Antibody Fv replacements against a Microvirga cupredoxin domain-containing protein

Target, a cupredoxin domain-containing protein from Microvirga (possibly one domain of it): MRTFTGRLTACLLATGIGGPTMAQTVSPGPSGAVTPVEIAAETINGDLRCRPPRARLPAEERLELRVVNSSERPVAFAAPKFFNASQIVESGGFTWDIAQDRFVVAPRSTVWVRLQSPVPGEYYYSCFEQGQIPTDSTSGFLIVVPAAR

Starting Fv: VH: DVQLQESGPSLVKPSQTLSLTCSVTGDSITRGVWSWIRKFPGNRLEYMGYVEFDGVTNYNPSLKSRISITRDTSKNQYYLDLNSVTTEDTATYYCANITRGYWGQGTLVTVSA VL: DIVLTQSPATLSVTPGNSVSLSCRASQSVSNRLHWYQQKSHESPRLLIKYASKLVSGIPSRFSGSGSGTDFTLSINSVETEDFGMYFCQQSKNLPVTFGGGTKLEIK

Here is the predicted structure of the unmutated complex.
Amino acid sequence: MRTFTGRLTACLLATGIGGPTMAQTVSPGPSGAVTPVEIAAETINGDLRCRPPRARLPAEERLELRVVNSSERPVAFAAPKFFNASQIVESGGFTWDIAQDRFVVAPRSTVWVRLQSPVPGEYYYSCFEQGQIPTDSTSGFLIVVPAAR
Amino acid sequence: DVQLQESGPSLVKPSQTLSLTCSVTGDSITRGVWSWIRKFPGNRLEYMGYVEFDGVTNYNPSLKSRISITRDTSKNQYYLDLNSVTTEDTATYYCANITRGYWGQGTLVTVSA
Amino acid sequence: DIVLTQSPATLSVTPGNSVSLSCRASQSVSNRLHWYQQKSHESPRLLIKYASKLVSGIPSRFSGSGSGTDFTLSINSVETEDFGMYFCQQSKNLPVTFGGGTKLEIK
Repeated sequence: MRTFTGRLTACLLATGIGGPTMAQTVSPGPSGAVTPVEIAAETINGDLRCRPPRARLPAEERLELRVVNSSERPVAFAAPKFFNASQIVESGGFTWDIAQDRFVVAPRSTVWVRLQSPVPGEYYYSCFEQGQIPTDSTSGFLIVVPAAR
Repeated sequence: DVQLQESGPSLVKPSQTLSLTCSVTGDSITRGVWSWIRKFPGNRLEYMGYVEFDGVTNYNPSLKSRISITRDTSKNQYYLDLNSVTTEDTATYYCANITRGYWGQGTLVTVSA
Repeated sequence: DIVLTQSPATLSVTPGNSVSLSCRASQSVSNRLHWYQQKSHESPRLLIKYASKLVSGIPSRFSGSGSGTDFTLSINSVETEDFGMYFCQQSKNLPVTFGGGTKLEIK
């Protein structure tokens, strides 16, 4: 797994600050149902695009956010209000720095975050190539809706 | 309707810090990228830097040791501090969101003894 | 830094004639080249984004073309309101850079 630069803070989740749940030896046995939600970064005609621009997900449920980088370049992903309002359970495929409201996904790689989603709302996200200014094509919303009863 | 408005002093002495405020209405600075740009006498434009929706900054390397861009999301404002100014920093300063085409009216700052 | 070189520095034109303004980049910026107009005592106004995409509300007499390193802004049948400065700007690499500008003035 490639590590990326772009974090301003050297806050490592494995420093003992990230809490026991981030480094926990969760048994590989059965776990509860986990709803996958995917944001994909891809290059179209030389431009990075992040999809979907409006990703729907249930509120206050355990789910797995996947960020898929199918491009040849490192991609930063940021969703500060979403992550700060969520309960992070575990994550993989990247060096976590949630306090900087972003992490970097290696070229042609998939990373994931398992979390309890927040209350209903619209939560801005951006995914953009490092070294380039973010644009509207590299941003969107995580649309958290009330869960079905 | 989005409006950006610069405010701050119009005259700063050499070696002091130039401090400007951008007040944003009609959109939230917690979305997108918010920039400072200056225009020198003679019509040369320089992109100074930006703050992202999440507070991360990127600065023009030519200003790296002198520039700071900060924000207050509760006031929907972001700020420019440029340290150790000289007469070469005399310019019209703009706040802008260039990816959405929003620009302030600009404020002339003169650096003079 | 990517240097954008605009030419000519000044272009004098009689209203009704058409003009083209050049912007050359020191290295490829793909299509991430944008055009601004700035009239006296006004803020820059975005005209064209991504080399050729006309911004909503900008008159159709403006158009852009090019990719890579060589870009053109065209104004078909210049009107008196079009006089002023024109700048190109690239967003391919940080830092964002601007061209030196072309002054469009009445002949």

The site comprised target strand residues including D47, R102, Y124 and E129, helical P80 and K81, and loops including the stretch from G131 to S137. Binder residues are marked HC (heavy chain) or LC (light chain), and unmarked residues belong to the target. Numbering is sequential along each chain, not by an antibody scheme. None of these binders was made or assayed; all structures and binding effects are predictions.

Trial 1 made the replacements HC R100->E and LC R32->N in the starting Fv, which had no reliable placement on the target and so no assignable contacts. Predicted affinity was lower than for the parent, meaning the best design so far. The variant could not be placed either, leaving the cost of removing these arginines unexplained.

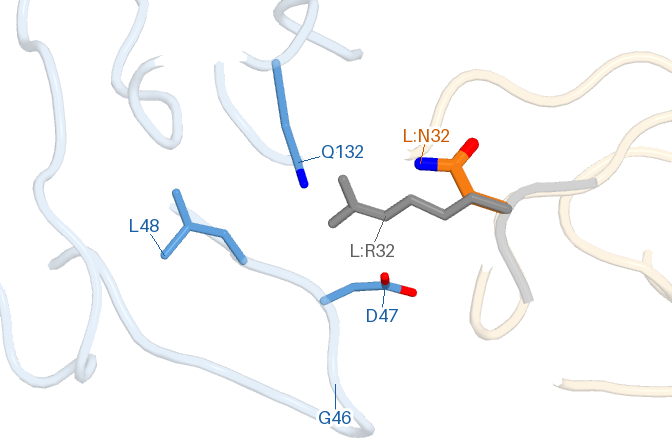
LC R32->N near target G46, D47 and Q132, with the old side chain gray, the new one orange and target residues blue. Only one of the repeated predictions is pictured each time, with dashes for its possible hydrogen bonds; a bond that most other predictions lack is treated as absent in the text.

Trial 2 tried LC L94->F in CDR-L3, where the leucine had no known partners. The replacement was expected to hurt binding and was dropped. The binding mode remained uncertain, so no contact could account for the result.

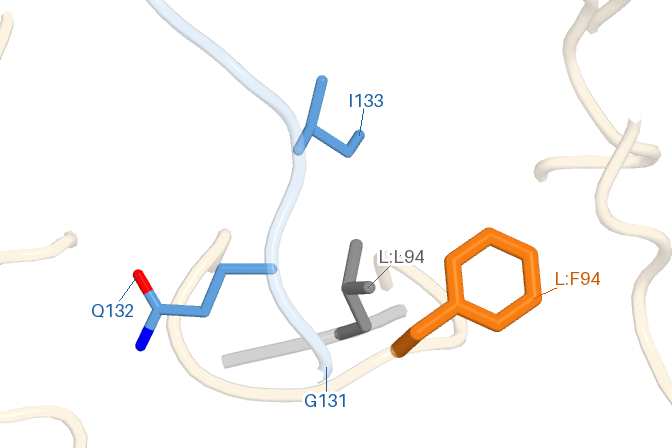
LC L94->F beside target G131, Q132 and I133.

Trial 3 combined LC S30->R and LC N31->T in CDR-L1, again with no earlier contacts to go on. The variant was predicted to bind more tightly and became the parent. A defined interface appeared: LC R30 formed a salt bridge with target E129 while lying against the like-charged R73, and LC T31 hydrogen-bonded to D47. Pairing with these acidic residues probably anchored the loop, though neither replacement was tested alone.

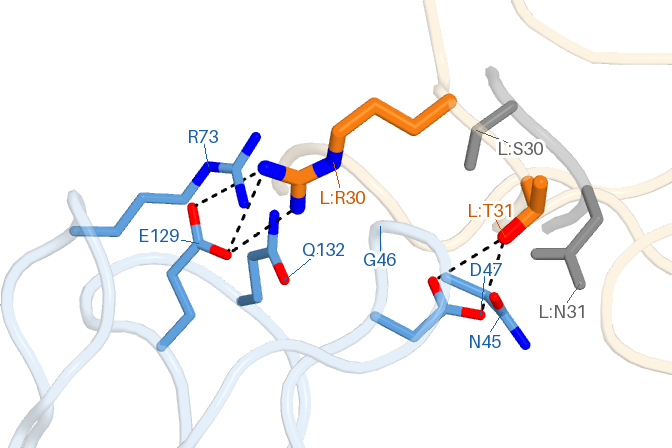
LC S30->R and LC N31->T with target D47, R73 and E129.

Trial 4 paired HC T99->S with the reversion LC R30->S. The threonine had rested against target T135, and the arginine had bridged to E129 beside R73. Predicted affinity was much lower, and the parent stayed. The Fv no longer had a dependable position, plausibly because the salt bridge was gone, although losing the threonine methyl group may have contributed.

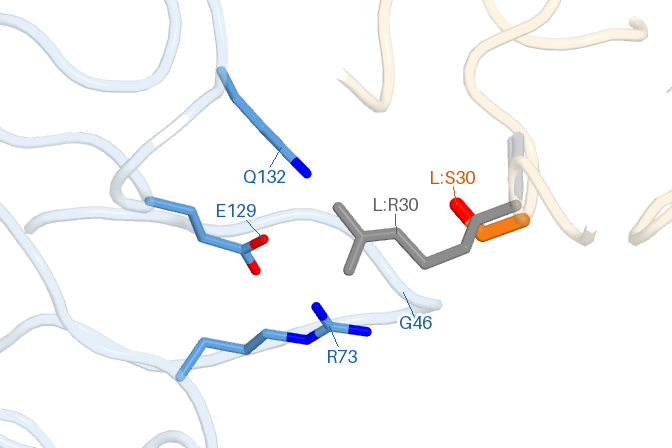
LC R30->S with target G46, R73 and E129.

Trial 5 introduced HC G32->Y and HC E52->D. The glycine had made a backbone hydrogen bond to target Y124, and the glutamate a salt bridge with R102. Together the replacements were predicted to boost binding greatly, and both were carried forward. HC Y32 kept the backbone bond and laid its side chain against Y124, while the shorter HC D52 still reached R102. Nearby, HC T30 gained packing and a hydrogen bond with target K81, and HC R31 a salt bridge with E122. The added ring and shorter acid may have seated the heavy chain more closely.

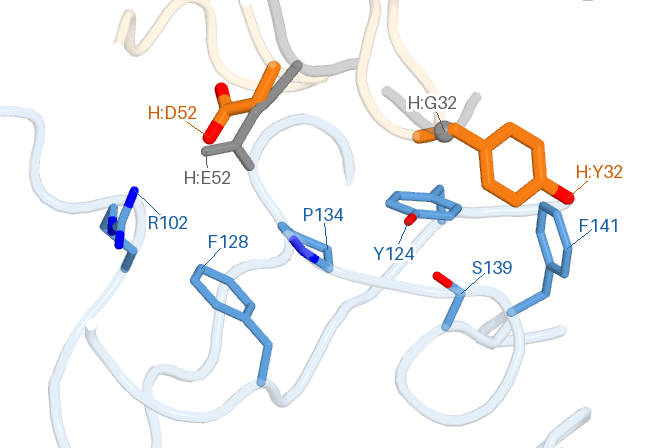
HC G32->Y and HC E52->D among target R102, Y124, P134 and F141.

Trial 6 made the reversions LC R30->S and LC T31->N. In the parent, the arginine bonded to target E129 and the G46 backbone, and the threonine to D47. This variant was predicted to bind far more weakly and was discarded. Serine found no lasting partner, and asparagine only grazed D47. The HC R31 bridge to E122 and the HC T99 contact with T135 also disappeared, suggesting that CDR-L1 helped position the whole Fv.

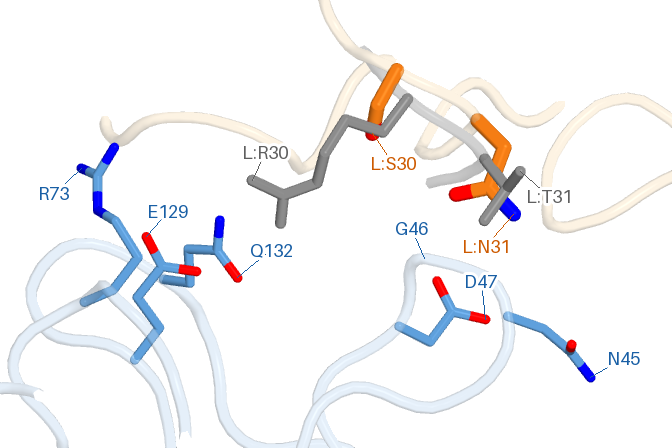
LC R30->S and LC T31->N near target G46, D47 and E129.

Trial 7 tested LC S91->D alone, at a serine that only brushed target Q132. Predicted affinity was higher, and the variant became the parent. LC D91 lay against target I133. Elsewhere, HC D54 was no longer close to the like-charged D97, and LC R32 lost a salt bridge with D47. Added packing and less repulsion may have outweighed that loss, but the contacts did not show why an acid suited this spot.

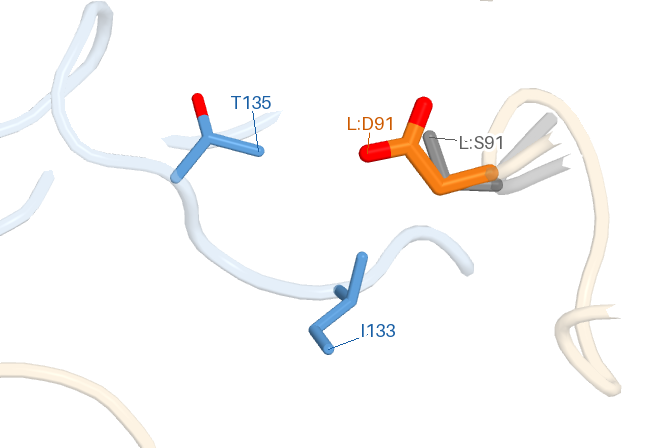
LC S91->D next to target I133 and T135.

Trial 8 combined HC R100->Q with LC R30->Y. HC R100 had made marginal contact with target D136, whereas LC R30 now bridged to both D47 and E129 and bonded to the G46 backbone. The pair was expected to hurt binding badly and was not kept. Glutamine hydrogen-bonded to D136, but tyrosine merely leaned on G46. LC K92 took up a bridge to E129, at the price of approaching R73. A neutral ring probably could not stand in for arginine between two acids, though the HC replacement may have shared the blame.

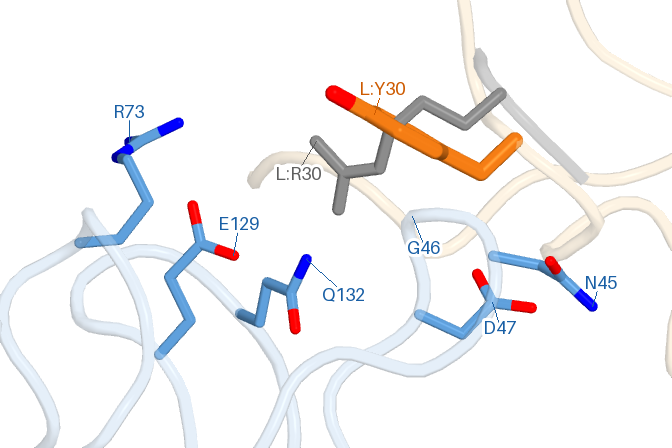
LC R30->Y with target G46, D47, R73 and E129.

Trial 9 made HC V56->P and HC R100->D, at residues that had only skimmed target R102 and D136, respectively. Binding was predicted to be far weaker, so the parent stood. No trustworthy complex emerged to explain this. Proline might have distorted CDR-H2, or aspartate might have been repelled by D136.

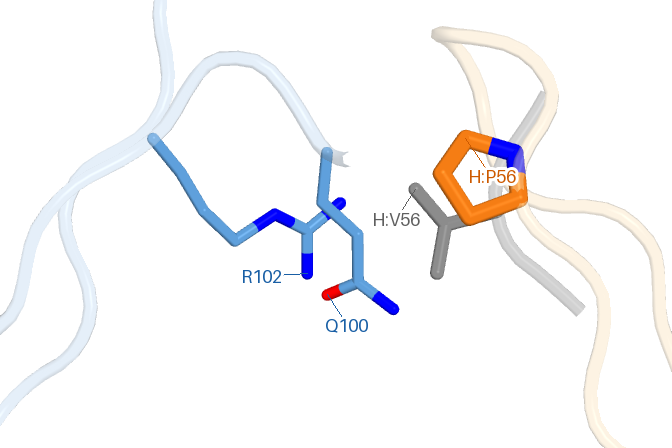
HC V56->P near target Q100 and R102.

Trial 10 joined HC F53->S with LC K92->R. The phenylalanine had nestled among target A78, P80, Y124, S126 and P134, and the lysine had bonded to Q132 through its backbone. The replacements were predicted to diminish binding sharply and were dropped. The Fv could no longer be placed with confidence. Arginine preserves both the charge and the backbone of lysine, so removal of the ring seemed the likelier cause.

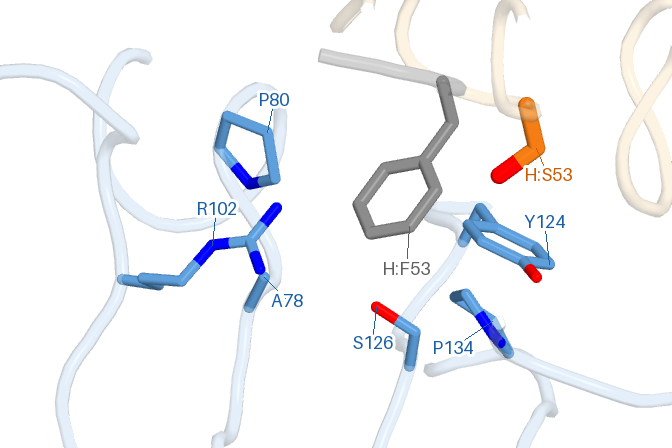
HC F53->S among target A78, P80, Y124, S126 and P134.

Trial 11 made HC F53->G and HC D54->Q. Beside the patch covered by the phenylalanine, the aspartate had touched target P80 and bridged to R102, close to the acidic D101. Predicted affinity fell far below that of the parent, which was retained. Glycine scarcely reached Y124, while glutamine contacted P80 and Y124 and bonded to the A78 backbone. HC T30 lost K81, which now lay near the like-charged HC R71. The new contacts apparently could not repay the loss of both ring and salt bridge.

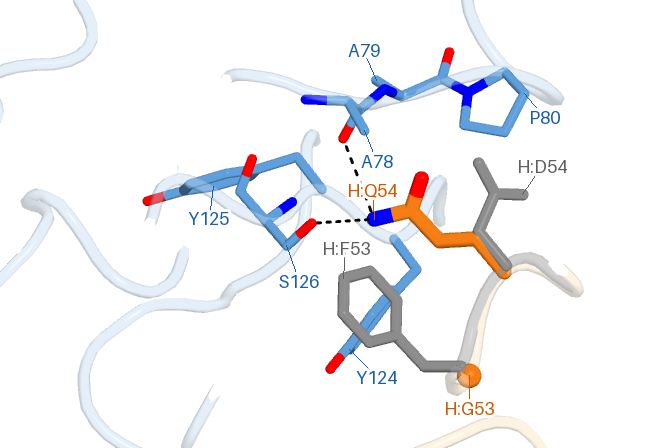
HC F53->G and HC D54->Q near target A78, P80 and Y124, with the parent overlaid on the variant's pose.

Trial 12 paired HC Y32->D with LC L94->Q, whose original side chains had lain against target Y124 and Q132, respectively. The variant was predicted to bind much more weakly and was set aside. Aspartate kept the backbone bond to Y124 but traded packing for another hydrogen bond. Glutamine bonded to the G131 backbone, and LC D91 lost contact with I133. Polar bonds, which compete with water, were probably a poor exchange for buried surface.

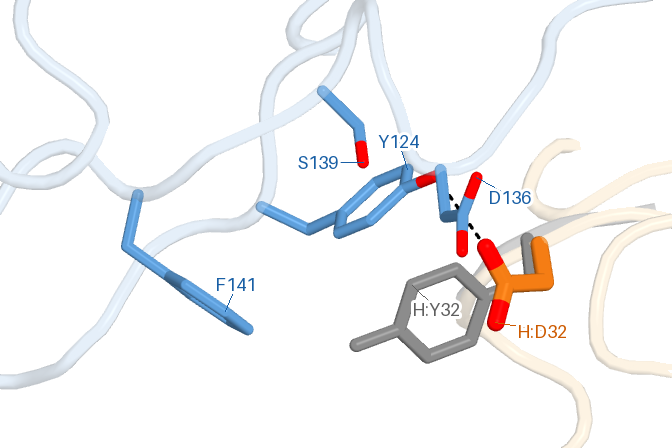
HC Y32->D with target Y124, D136, S139 and F141.

Trial 13 combined HC T99->S and LC D91->S, at residues that had touched target T135 and I133, respectively. This was expected to hurt binding, and neither was kept. HC S99 still met T135, but LC S91 had no stable partner and LC L94 came away from Q132. A looser CDR-L3 was the likely cost. The surviving T135 contact also suggested that the larger loss in trial 4 owed more to LC R30.

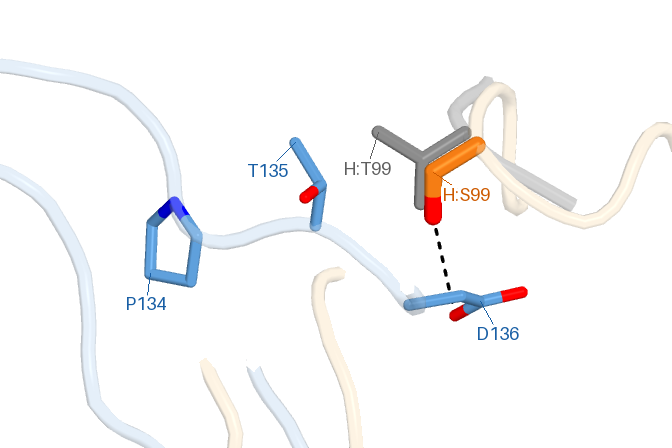
HC T99->S beside target P134, T135 and D136.

Trial 14 made HC D52->T and HC F53->S, at the acid paired with target R102 and the ring on the patch around P80 and Y124. A large drop in predicted affinity left the parent in place. Both new side chains contacted only Y124. Other contacts shifted: HC Y32 reached D136, HC Y50 reached P134, and K81 met HC D54 instead of HC T30. Small polar residues probably could neither fill the patch nor match the charge of R102.

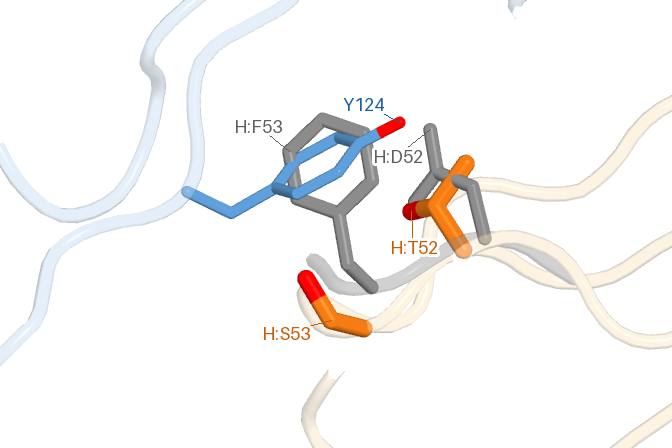
HC D52->T and HC F53->S at target Y124, with the parent superimposed on the variant's pose.

Trial 15 tried LC R32->S with LC L94->Q. The arginine had lain against target D47 and hydrogen-bonded to Q132, which the leucine also touched. The pair was predicted to diminish binding and was dropped. Serine held no persistent contact, probably being too short, and glutamine again bonded to the G131 backbone. The loss was smaller than in trial 12, which shared LC L94->Q, hinting that HC Y32 mattered more than LC R32.

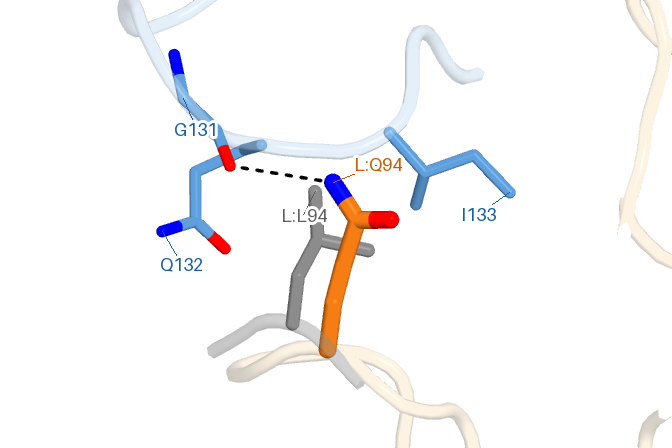
LC L94->Q alongside target G131, Q132 and I133.

Trial 16 combined HC Y50->H and LC L94->F, where the old residues had rested on target I133 and Q132, respectively. Predicted affinity was lower, and the parent was unchanged. Histidine still touched I133 and HC Y32 gained S139, but phenylalanine found no consistent contact and LC D91 lost I133. As in trial 2, the bulkier ring may have fitted poorly in CDR-L3.

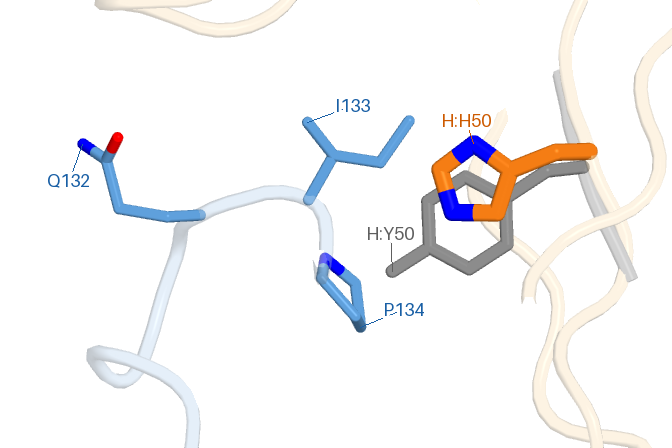
HC Y50->H near target Q132, I133 and P134.

Trial 17 paired HC F53->I with LC L94->Q, changing the ring among target P80, Y124 and P134 and the leucine against Q132. The variant was predicted to bind far more weakly and was rejected. Its placement was too uncertain to yield contacts. Since other variants with LC Q94 had kept a defined interface, the branched isoleucine was probably a poor substitute for a flat ring, despite being hydrophobic.

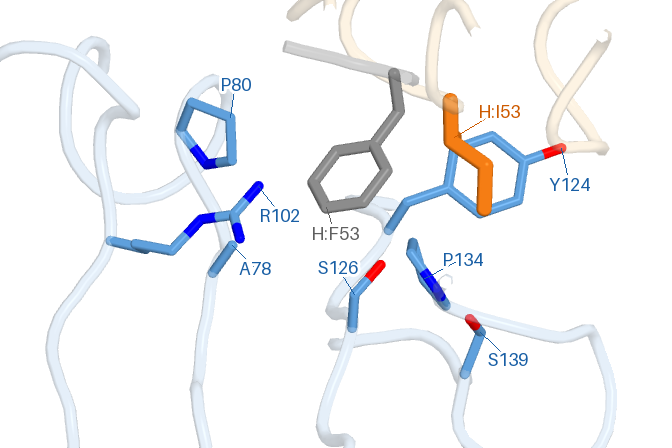
HC F53->I among target A78, P80, Y124 and P134.

The best design overall came from trial 7 and carried HC G32->Y, HC E52->D, LC S30->R, LC N31->T and LC S91->D. It had a confidently modelled interface and was predicted to bind far more tightly than the starting Fv.

Final Fv: VH: DVQLQESGPSLVKPSQTLSLTCSVTGDSITRYVWSWIRKFPGNRLEYMGYVDFDGVTNYNPSLKSRISITRDTSKNQYYLDLNSVTTEDTATYYCANITRGYWGQGTLVTVSA VL: DIVLTQSPATLSVTPGNSVSLSCRASQSVRTRLHWYQQKSHESPRLLIKYASKLVSGIPSRFSGSGSGTDFTLSINSVETEDFGMYFCQQDKNLPVTFGGGTKLEIK

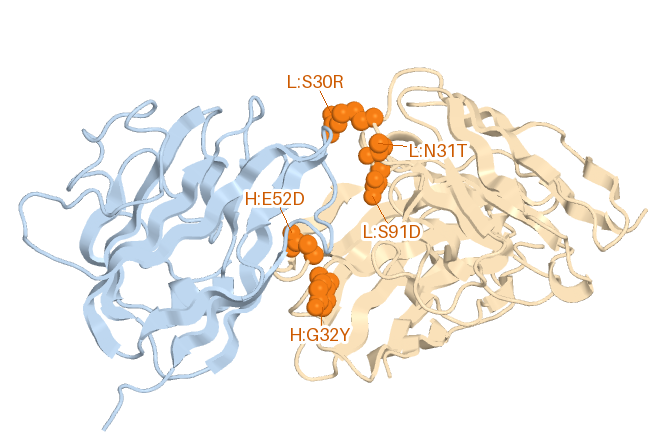
The whole final complex, with the target pale blue, the binder pale orange and side chains that differ from the start as orange spheres.

Against this target, the predictions favored an aromatic core flanked by matched charges. In the core, HC F53 covered target A78, P80, Y124, S126 and P134, and HC Y32 lay against Y124. Around it, acids at HC 52 and 54 paired with R102, HC R31 paired with E122, and HC T30 bonded to K81. The acidic D47 and E129 were best served by a long positive side chain at LC 30, with a hydrogen-bonding threonine at LC 31. Along the target loop, the predictions favored LC R32 and LC L94 at Q132 and LC D91 at I133. That aspartate was the only gain traced to a single replacement; most other preferences were inferred from pairs or from contacts alone.

The predictions argued against small or aliphatic residues at HC 53, a neutral residue at LC 30, glycine or aspartate at HC 32, and phenylalanine or glutamine at LC 94. They also disfavored every variant that removed an acid facing R102 or replaced HC R100, although each of those carried a second replacement. New hydrogen bonds were not predicted to make up for lost aromatic packing or lost salt bridges at these positions.